Interviewer: The target is a bacteriophage protein from Caballeronia, possibly a single domain of it.

Target sequence: MSLLRKKETASTAGVQFDINAIVAEAQALPKVVQRPTFRDGAVYADAIARSVGMWAYQNAAALKYQGDSVETLTAKIAEVSAQRGEQNRIATEARLAIHKEVGGFEGLHMARLAGLSPTVDPDTFARQRAAEGEAHRLGTEMNNLQPQLHAAKQHEAIKQEAAAIVAALLSVLD

Starting minibinder: MSDEEYLKYFEKLYLNAKRAKVEASEVEDEEEKEEIIEKGIDDAIDVAIAMIDAIEKDEKEKKKKR

This is the structural model for those sequences.
């Protein structure tokens, strides 16, 4: 994948500033005008610098992000998801054991007709409830990680835009 | 910010990018090249953050003066 990939990193700068427009304008300049001196390129250098400054200002949160990487957060979410799956498995096994212990749907029906409460192993029931509680907690943890993952993805996208700006500067001014 | 300040930031962006390109071209190991280029991108981000801070400072001063 090239650093100039045009998907989600296409500029929507909000001040009618577009990284793709900078690149196109820069590549249209005559090579002699593109040389990096204050005298020879000052009008284009000033316009480019102001555009970079506005881009930076409008993307300040993404540029200043210093949290966990996308890779780290993705791995954390996968680990929490696997732990939640295990707790769901434990809860399901306990639920099925209780269902079998009470005699299935027939057992529940017969107890209801007799006016009785089904007998359940309290340890098996406690294990079901604990696993359900832990699965819920893990689900909440996954939900809390999603905003962090979104911010990390925004940071990676803005770094790709920075790389494109650097590449454009070198192509215009060399 | 003044036009002079913008030109100074532009010069820094350009010189940092050129340095990274030259250093990467002098290295044969592809992993080391990638590290040099990544550092160059991080340097560009640092300049961008400095520009943000300068713009914010200028806006605070304008608010005080009205």
């Amino acid at each position: 994948m090239s650093l100039l990939r045009k998907k989600e990193t296409a500029s929507t700068a909000g001040v009618q500033f577009d990284i793709n427009a900078i690149v196109a304008e820069a590549q249209a300049l005559p090579k002699v005008v593109q040389r990096p001196t204050f005298r020879d390129g000052a009008v284009y250098a000033d316009a480019i610098a102001r555009s970079v400054g506005m881009w930076a200002y409008q993307n300040a949160a993404a540029l200043k992000y210093q949290g966990d990487s996308v890779e780290t957060l993705t791995a954390k979410i996968a680990e929490v998801s696997a732990q939640r799956g295990e707790q769901n498995r434990i809860a399901t096994e306990a639920r099925l054991a209780i269902h079998k212990e009470v005699g299935g749907f027939e057992g529940l029906h017969m107890a209801r007709l007799a006016g009785l409460s089904p007998t359940v192993d309290p340890d098996t029931f406690a294990r079901q409830r604990a696993a359900e509680g832990e699965a819920h907690r893990l689900g909440t943890e996954m939900n809390n990680l999603q905003p962090q993952l979104h911010a990390a993805k925004q940071h990676e996208a803005i770094k790709q835009e920075a790389a494109a700006i650097v590449a454009a500067l070198l192509s215009v001014l060399d | 910010m003044s036009d002079e300040e913008y030109l100074k930031y532009f010069e820094k962006l350009y010189l940092n990018a050129k340095r990274a390109k030259v250093e990467a071209s002098e290295v044969e190991d592809e992993e080391e090249k990638e590290e040099i280029i990544e550092k160059g991108i991080d340097d560009a981000i640092d300049v961008a953050i400095a520009m943000i801070d300068a713009i914010e400072k200028d806006e605070k001063e304008k608010k005080k003066k009205r």

Designer: All structures here are predicted, and effects on binding are computed from them rather than measured.

Interviewer: The first mutant changes the binder's Phe10 to Asn, Glu11 to Arg, Ile49 to Met and Asp53 to Glu. What happens?

Designer: In helix 1, Phe10 rests against the target's Ile48, Ala49, Leu169 and Leu173, and Glu11 against its Phe38. In helix 2, Ile49 meets target Leu63 and Lys64, and Asp53 forms a salt bridge with that lysine. The mutant is computed to be strongly unfavorable, with no reliable placement on the target. Polar Asn in a hydrophobic patch is a plausible cause, though the edits cannot be separated.

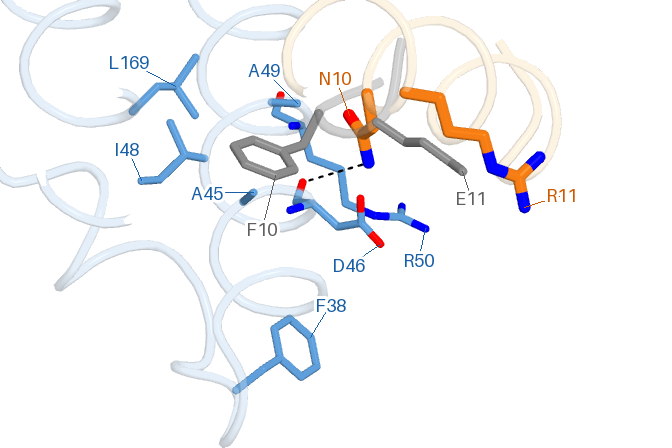
Phe10 to Asn and Glu11 to Arg near target Phe38, Ile48, Ala49 and Leu169, with old side chains gray, new ones orange and target residues blue. Only one of the repeated predictions is pictured each time, with dashes for its possible hydrogen bonds; a bond that most other predictions lack is treated as absent in the text.

Interviewer: What about Tyr6 to Phe, Asp42 to Glu, Met51 to Gln and Asp53 to Glu?

Designer: Tyr6 lies on target Ala49 and Arg50, and Met51 on target Val52 and Gly53. The aspartates pair with the target's Lys159 and Lys64, respectively. Together the edits are computed to be highly unfavorable, and the binding mode becomes uncertain. Gln may suit that nonpolar spot less than Met, but any of the edits could contribute.

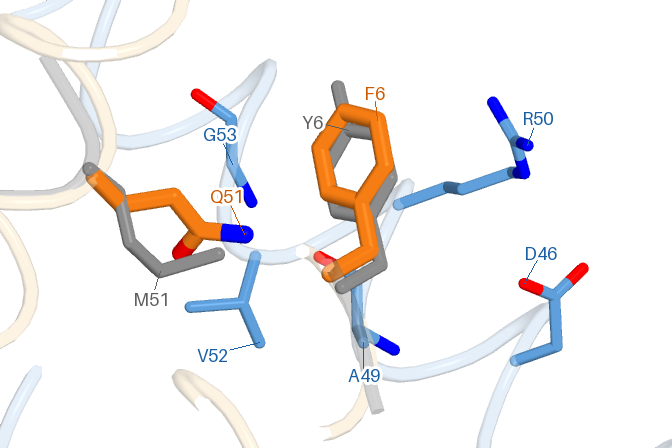
Tyr6 to Phe and Met51 to Gln, overlaid on the baseline pose near target Ala49, Arg50, Val52 and Gly53.

Interviewer: And Gly40 to Ala, alone?

Designer: Gly40 sits in helix 2 without a consistent target contact. The edit is computed to be favorable, so this mutant becomes the baseline. Ala40 only grazes target Val166, which explains little. Alanine favors a helix more than glycine does, so it may steady the binder itself.

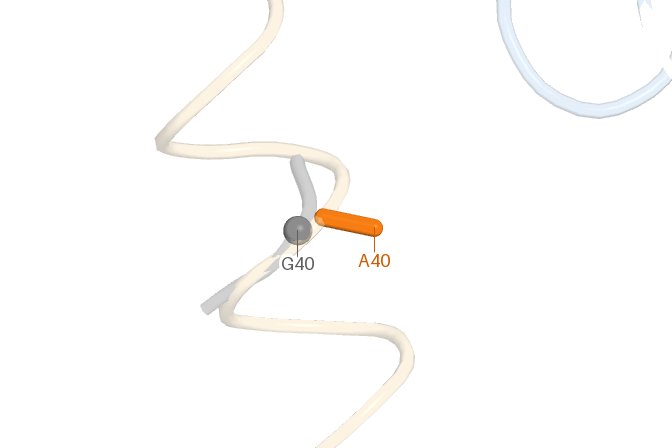
Gly40 to Ala, with no target residue near enough to be drawn.

Interviewer: Next come Asp3 to Asn, Tyr14 to Met, Lys21 to Trp and Ile52 to Tyr.

Designer: Asp3 pairs with target Arg50, close to the like charge of Asp46. Tyr14 touches target Leu173, Lys21 touches Leu170 and bridges to Asp174, and Ile52 covers the target's Ala56, Ala60 and Lys64. The combination is computed to be very unfavorable, and no dependable complex emerges. It removes charges that made salt bridges and adds bulk, either of which might be responsible.

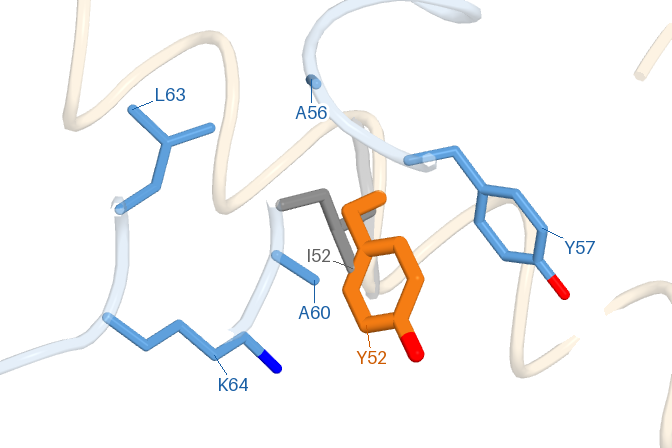
Ile52 to Tyr, overlaid on the baseline pose beside target Ala56, Tyr57, Ala60, Leu63 and Lys64.

Interviewer: How do Glu11 to Arg, Leu13 to Trp, Lys21 to Ser and Asp53 to Ser fare?

Designer: Glu11 brushes target Phe38, Leu13 leans on target Val52, and Lys21 and Asp53 make their salt bridges. This set is computed to be strongly unfavorable. Trp13 reaches widely, to the target's Val52, Trp55, Ile165, Val166 and Leu169. However, Arg11 finds no stable partner, both bridges vanish, and binder Ile45 leaves target Ala162. Those losses may outweigh the added packing, or the large ring may fit poorly.

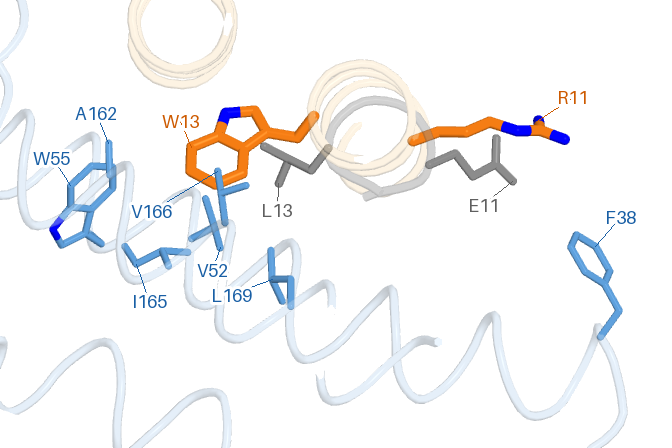
Leu13 to Trp and Glu11 to Arg, with target Phe38, Val52, Trp55, Ile165, Val166 and Leu169.

Interviewer: Take Leu13 to Ile, Ile41 to Val, Asp58 to Glu and Arg66 to Lys.

Designer: Leu13 contacts target Val52 and Ile41 contacts target Ala163, while the other two have no lasting contact. The result is computed to be unfavorable. Ile13 only skims the target's Val52 and Leu169, and Val41 meets its Ala162 and Ala163. Binder Tyr6, Leu7 and Tyr14 gain contacts, while Phe10 loses target Ala45. Looser packing at position 13 is one candidate cause.

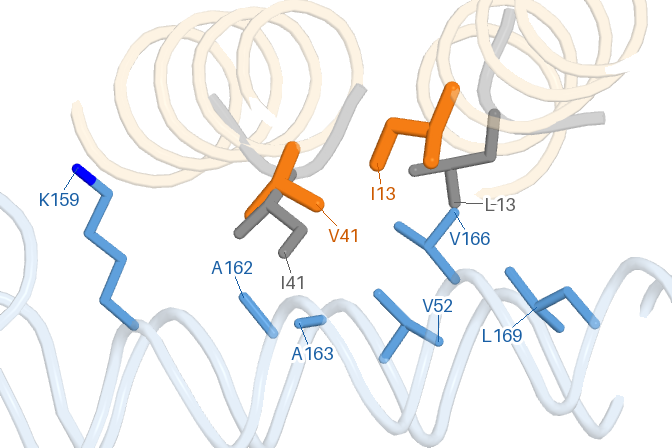
Ile41 to Val and Leu13 to Ile, with target Val52, Ala162, Ala163 and Leu169.

Interviewer: What does Ala17 to Met do?

Designer: Ala17, in helix 1, sits against target Leu170. This single edit is computed to be severely unfavorable, leaving no trustworthy pose. The helices probably approach too closely here to admit a long side chain.

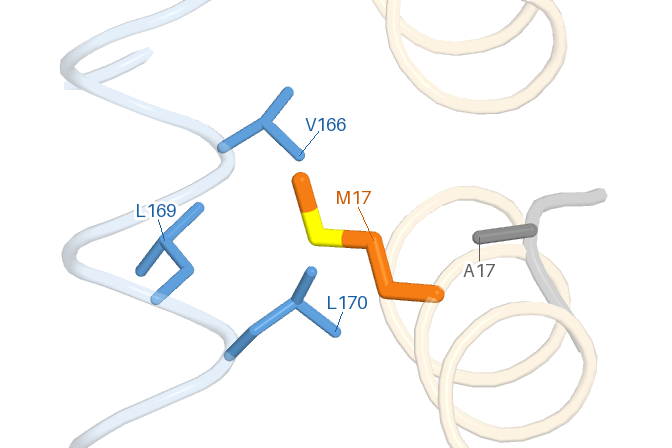
Ala17 to Met beside target Val166, Leu169 and Leu170.

Interviewer: And Ile45 to Val?

Designer: Ile45, in helix 2, touches the target's Leu63, Lys159 and Ala162. Shortening it is computed to be roughly neutral, and the baseline stays. Val45 keeps only Leu63, which binder Ile52 now also reaches, perhaps making up the difference.

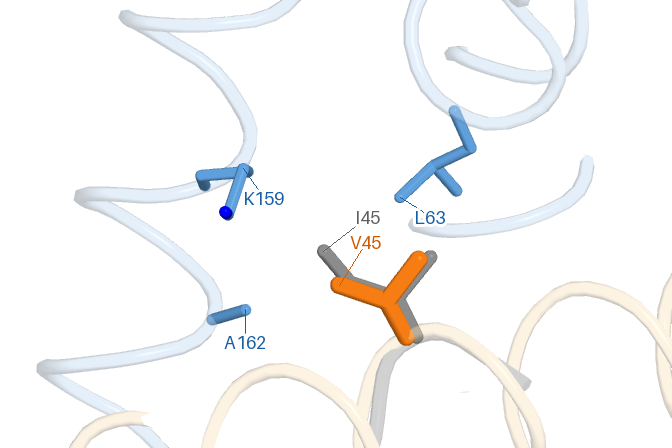
Ile45 to Val near target Leu63, Lys159 and Ala162.

Interviewer: Now Phe10 to Val, Glu11 to Phe, Lys18 to Val and Asp53 to Trp.

Designer: Phe10 nestles among target Ala45, Ile48, Leu169 and Leu173. Glu11 and Lys18 lightly touch the target's Phe38 and Leu170, respectively, and Asp53 pairs with its Lys64. The mutant is computed to be heavily unfavorable, with no convincing docked arrangement. Val may underfill the space left by Phe10, and Trp cannot make a salt bridge, but neither effect is isolated.

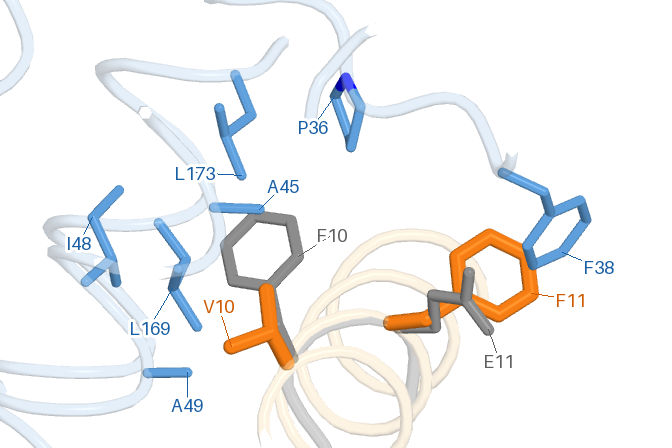
Phe10 to Val and Glu11 to Phe, overlaid on the baseline pose near target Phe38, Ile48, Leu169 and Leu173.

Interviewer: What about Leu13 to Ile by itself?

Designer: Leu13 rests on target Val52 from helix 1. The swap is computed to be sharply unfavorable, and the pose becomes unreliable. Ile is the same size but branches next to the backbone, so shape probably matters here. Why the earlier mutant containing this edit suffers less is unclear.

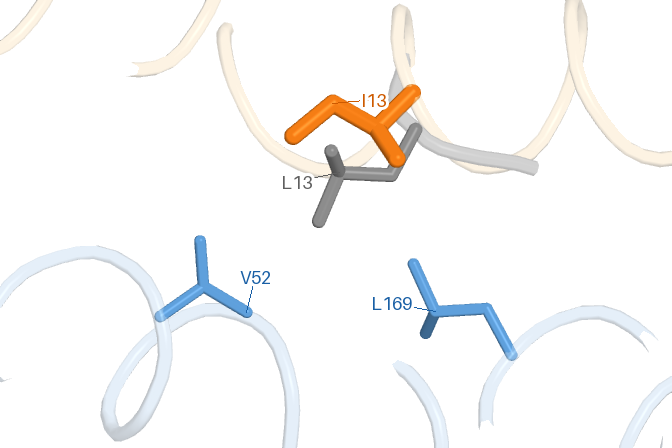
Leu13 to Ile near target Val52 and Leu169.

Interviewer: Consider Asp3 to Glu, Tyr6 to Phe, Ile41 to Ala and Ile49 to Val.

Designer: Asp3 bridges to target Arg50, Tyr6 covers its Ala49 and Arg50, Ile41 its Ala163, and Ile49 its Leu63 and Lys64. These edits are computed to be very unfavorable, with no credible placement. Trimming side chains on both helices may remove too much packing at once.

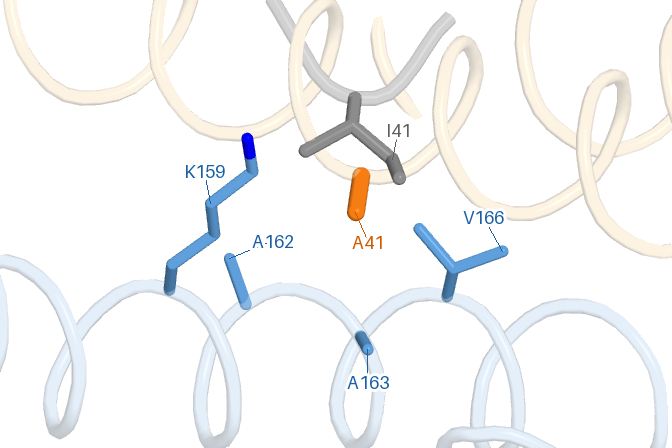
Ile41 to Ala near target Lys159, Ala162, Ala163 and Val166.

Interviewer: How does Ala48 to Phe turn out?

Designer: Ala48, in helix 2, only just reaches the target's Trp55, Ala56 and Leu63. The edit is computed to be favorable and joins Ala40 in the baseline. Phe48 presses against those residues and also target Val52, Ala162 and Ile165. Binder Ile52 gains target Leu63, while Ile45 loses Ala162. The ring apparently fills a hydrophobic hollow between two target helices that alanine leaves mostly empty.

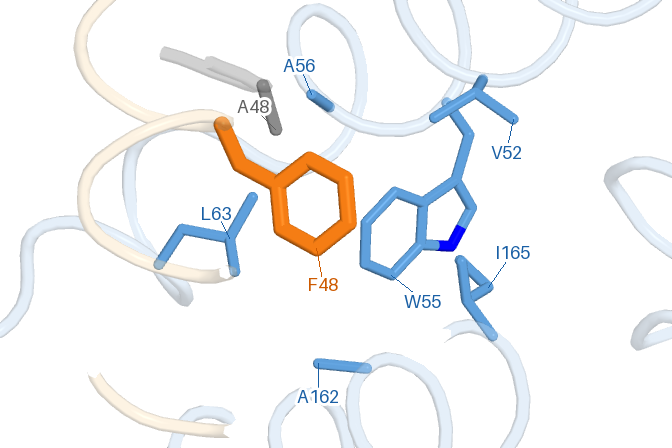
Ala48 to Phe among target Val52, Trp55, Ala56, Leu63, Ala162 and Ile165.

Interviewer: Then Leu7 to Val, Ala40 to Tyr, Ile45 to Val and Ile52 to Met?

Designer: Ala40 has no persistent contact. Leu7 meets target Ala45 and Asp46, Ile45 meets target Leu63 and Lys159, and Ile52 spans the target's Ala56, Tyr57, Ala60 and Leu63. The set is computed to be strongly unfavorable, without a well-defined complex. Val45 is tolerated on the previous baseline, so suspicion leans toward the other edits, perhaps crowding by Tyr40.

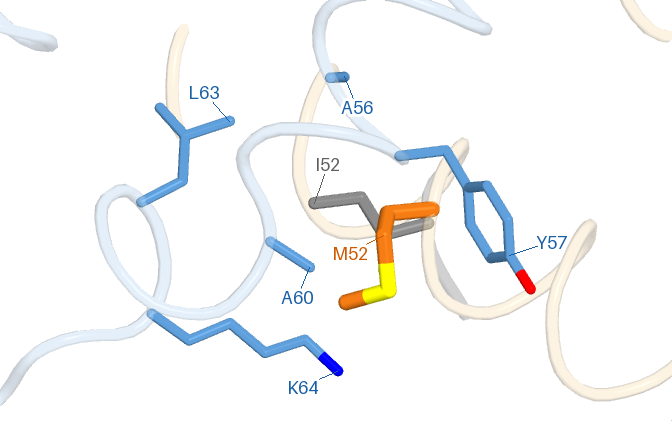
Ile52 to Met, overlaid on the baseline pose beside target Ala56, Tyr57, Ala60, Leu63 and Lys64.

Interviewer: And Ile41 to Ala on its own?

Designer: Ile41 lies against target Lys159 and Ala163. Cutting it back is computed to be unfavorable. Ala41 retains just a faint touch on Ala163, suggesting that a methyl group is too short to span this gap.

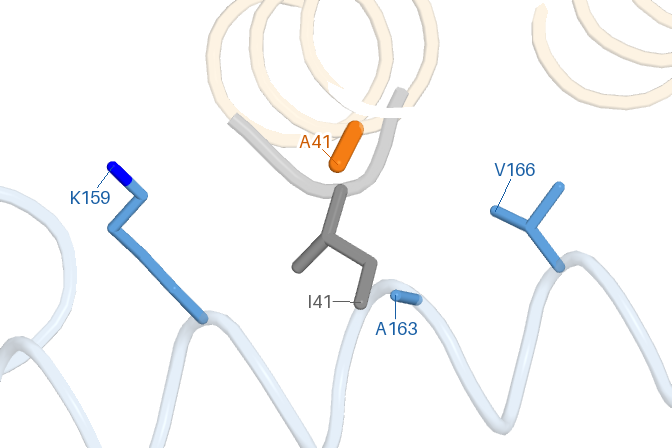
Ile41 to Ala with target Lys159, Ala163 and Val166.

Interviewer: What of Ala24 to Leu, Ile41 to Val, Ile52 to Val and Arg66 to Gln?

Designer: Ala24 in helix 1 and Arg66 in the tail make no regular contact. Ile41 touches target Lys159 and Ala163, and Ile52 touches its Ala56, Tyr57, Ala60 and Leu63. This mutant is computed to be favorable, and all its edits enter the baseline. Leu24 grazes target Leu170, Val41 meets Ala163 and Val166, Val52 meets Ala56, Ala60 and Lys64, and Gln66 stays clear.

Elsewhere, binder Lys21 gains a hydrogen bond to the backbone of target Leu170 and packs against Asp174, and Ile45 regains target Ala162. Binder Ala17 leaves Leu170, and Asp42 loses its bridge to Lys159. The smaller valines may let the helices settle better, but no single edit can take the credit.

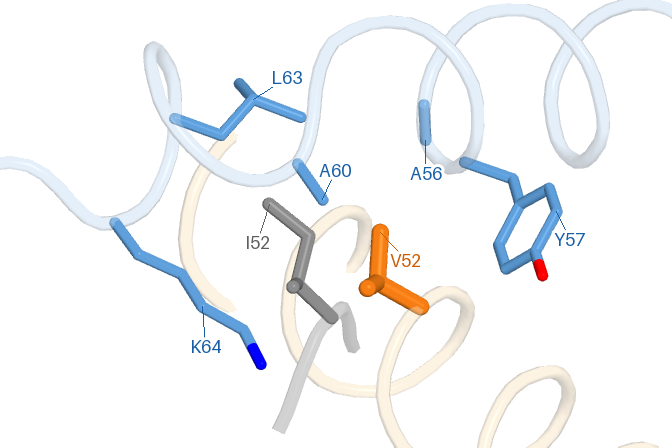
Ile52 to Val beside target Ala56, Tyr57, Ala60, Leu63 and Lys64.

Interviewer: What happens with Glu11 to Gln?

Designer: Glu11 has no steady partner in this baseline. Removing its charge is computed to be about neutral, and the edit is not kept. The pose shifts, but Gln11 also lacks a partner, so this charge seems to matter little.

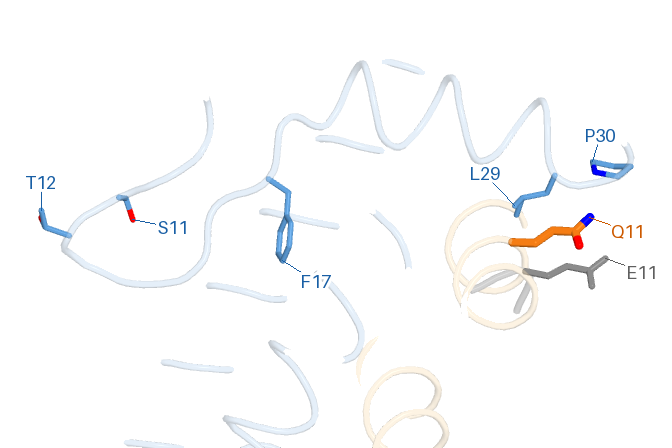
Glu11 to Gln with target Ser11, Thr12, Phe17, Leu29 and Pro30.

Interviewer: And Glu11 to Pro, Leu24 to Gln, Ala44 to Ile and Glu56 to His?

Designer: Glu11 is unengaged, while Leu24 and Ala44 brush target Leu170 and Val166, respectively. Glu56 lies on target Tyr57 and bridges to Lys64. The combination is computed to be strongly unfavorable. In a shifted pose, Pro11 meets target Val23, Ile44 packs against Val166, and Gln24 still brushes Leu170. His56 only skims the target's Tyr57, Ala60 and Lys64, without a salt bridge. Binder Lys21 loses its hydrogen bond, and Ile55 leaves target Gly53. Proline may distort helix 1, adding to those losses.

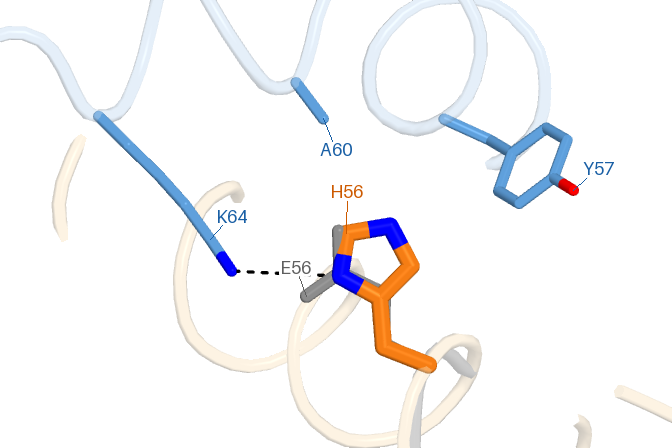
Glu56 to His near target Tyr57, Ala60 and Lys64, with the old binder laid onto the new pose.

Interviewer: Which design comes out best overall?

Designer: It carries Ala24 to Leu, Gly40 to Ala, Ile41 to Val, Ala48 to Phe, Ile52 to Val and Arg66 to Gln. It is computed to be far more favorable than the start, with a confidently predicted interface.

Final sequence: MSDEEYLKYFEKLYLNAKRAKVELSEVEDEEEKEEIIEKAVDDAIDVFIAMVDAIEKDEKEKKKKQ

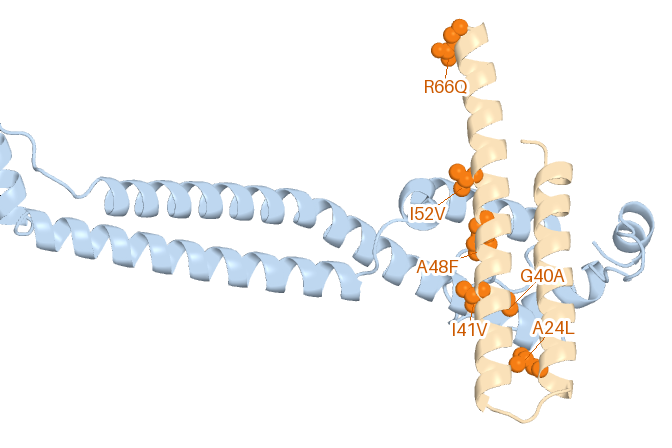
The final complex, with the target pale blue, the binder pale orange and side chains that differ from the start as orange spheres.

Interviewer: So what does this target want from a binder?

Designer: The predictions favor hydrophobic side chains sized to the surface of its helices. On binder helix 2, that means Phe48 in the hollow by target Trp55, Leu63 and Ile165, medium branched residues at 41, 45 and 52, and Ala over Gly at 40. Ile49, Met51 and Ile55 extend the packing. On helix 1, they favor Leu at 13 and a small residue at 17, with aromatic Tyr6, Phe10 and Tyr14 covering target Ala49, Leu169 and Leu173.

Around that core, binder Asp3 pairs with target Arg50, Asp53 and Glu56 pair with target Lys64, and Lys21 bonds to the backbone of target Leu170. These polar residues and the helix 1 aromatics change only alongside other edits, so their individual worth is less certain. The clearest things to avoid, by these predictions, are Ile at 13, a long side chain like Met at 17, and shrinking position 41 to Ala.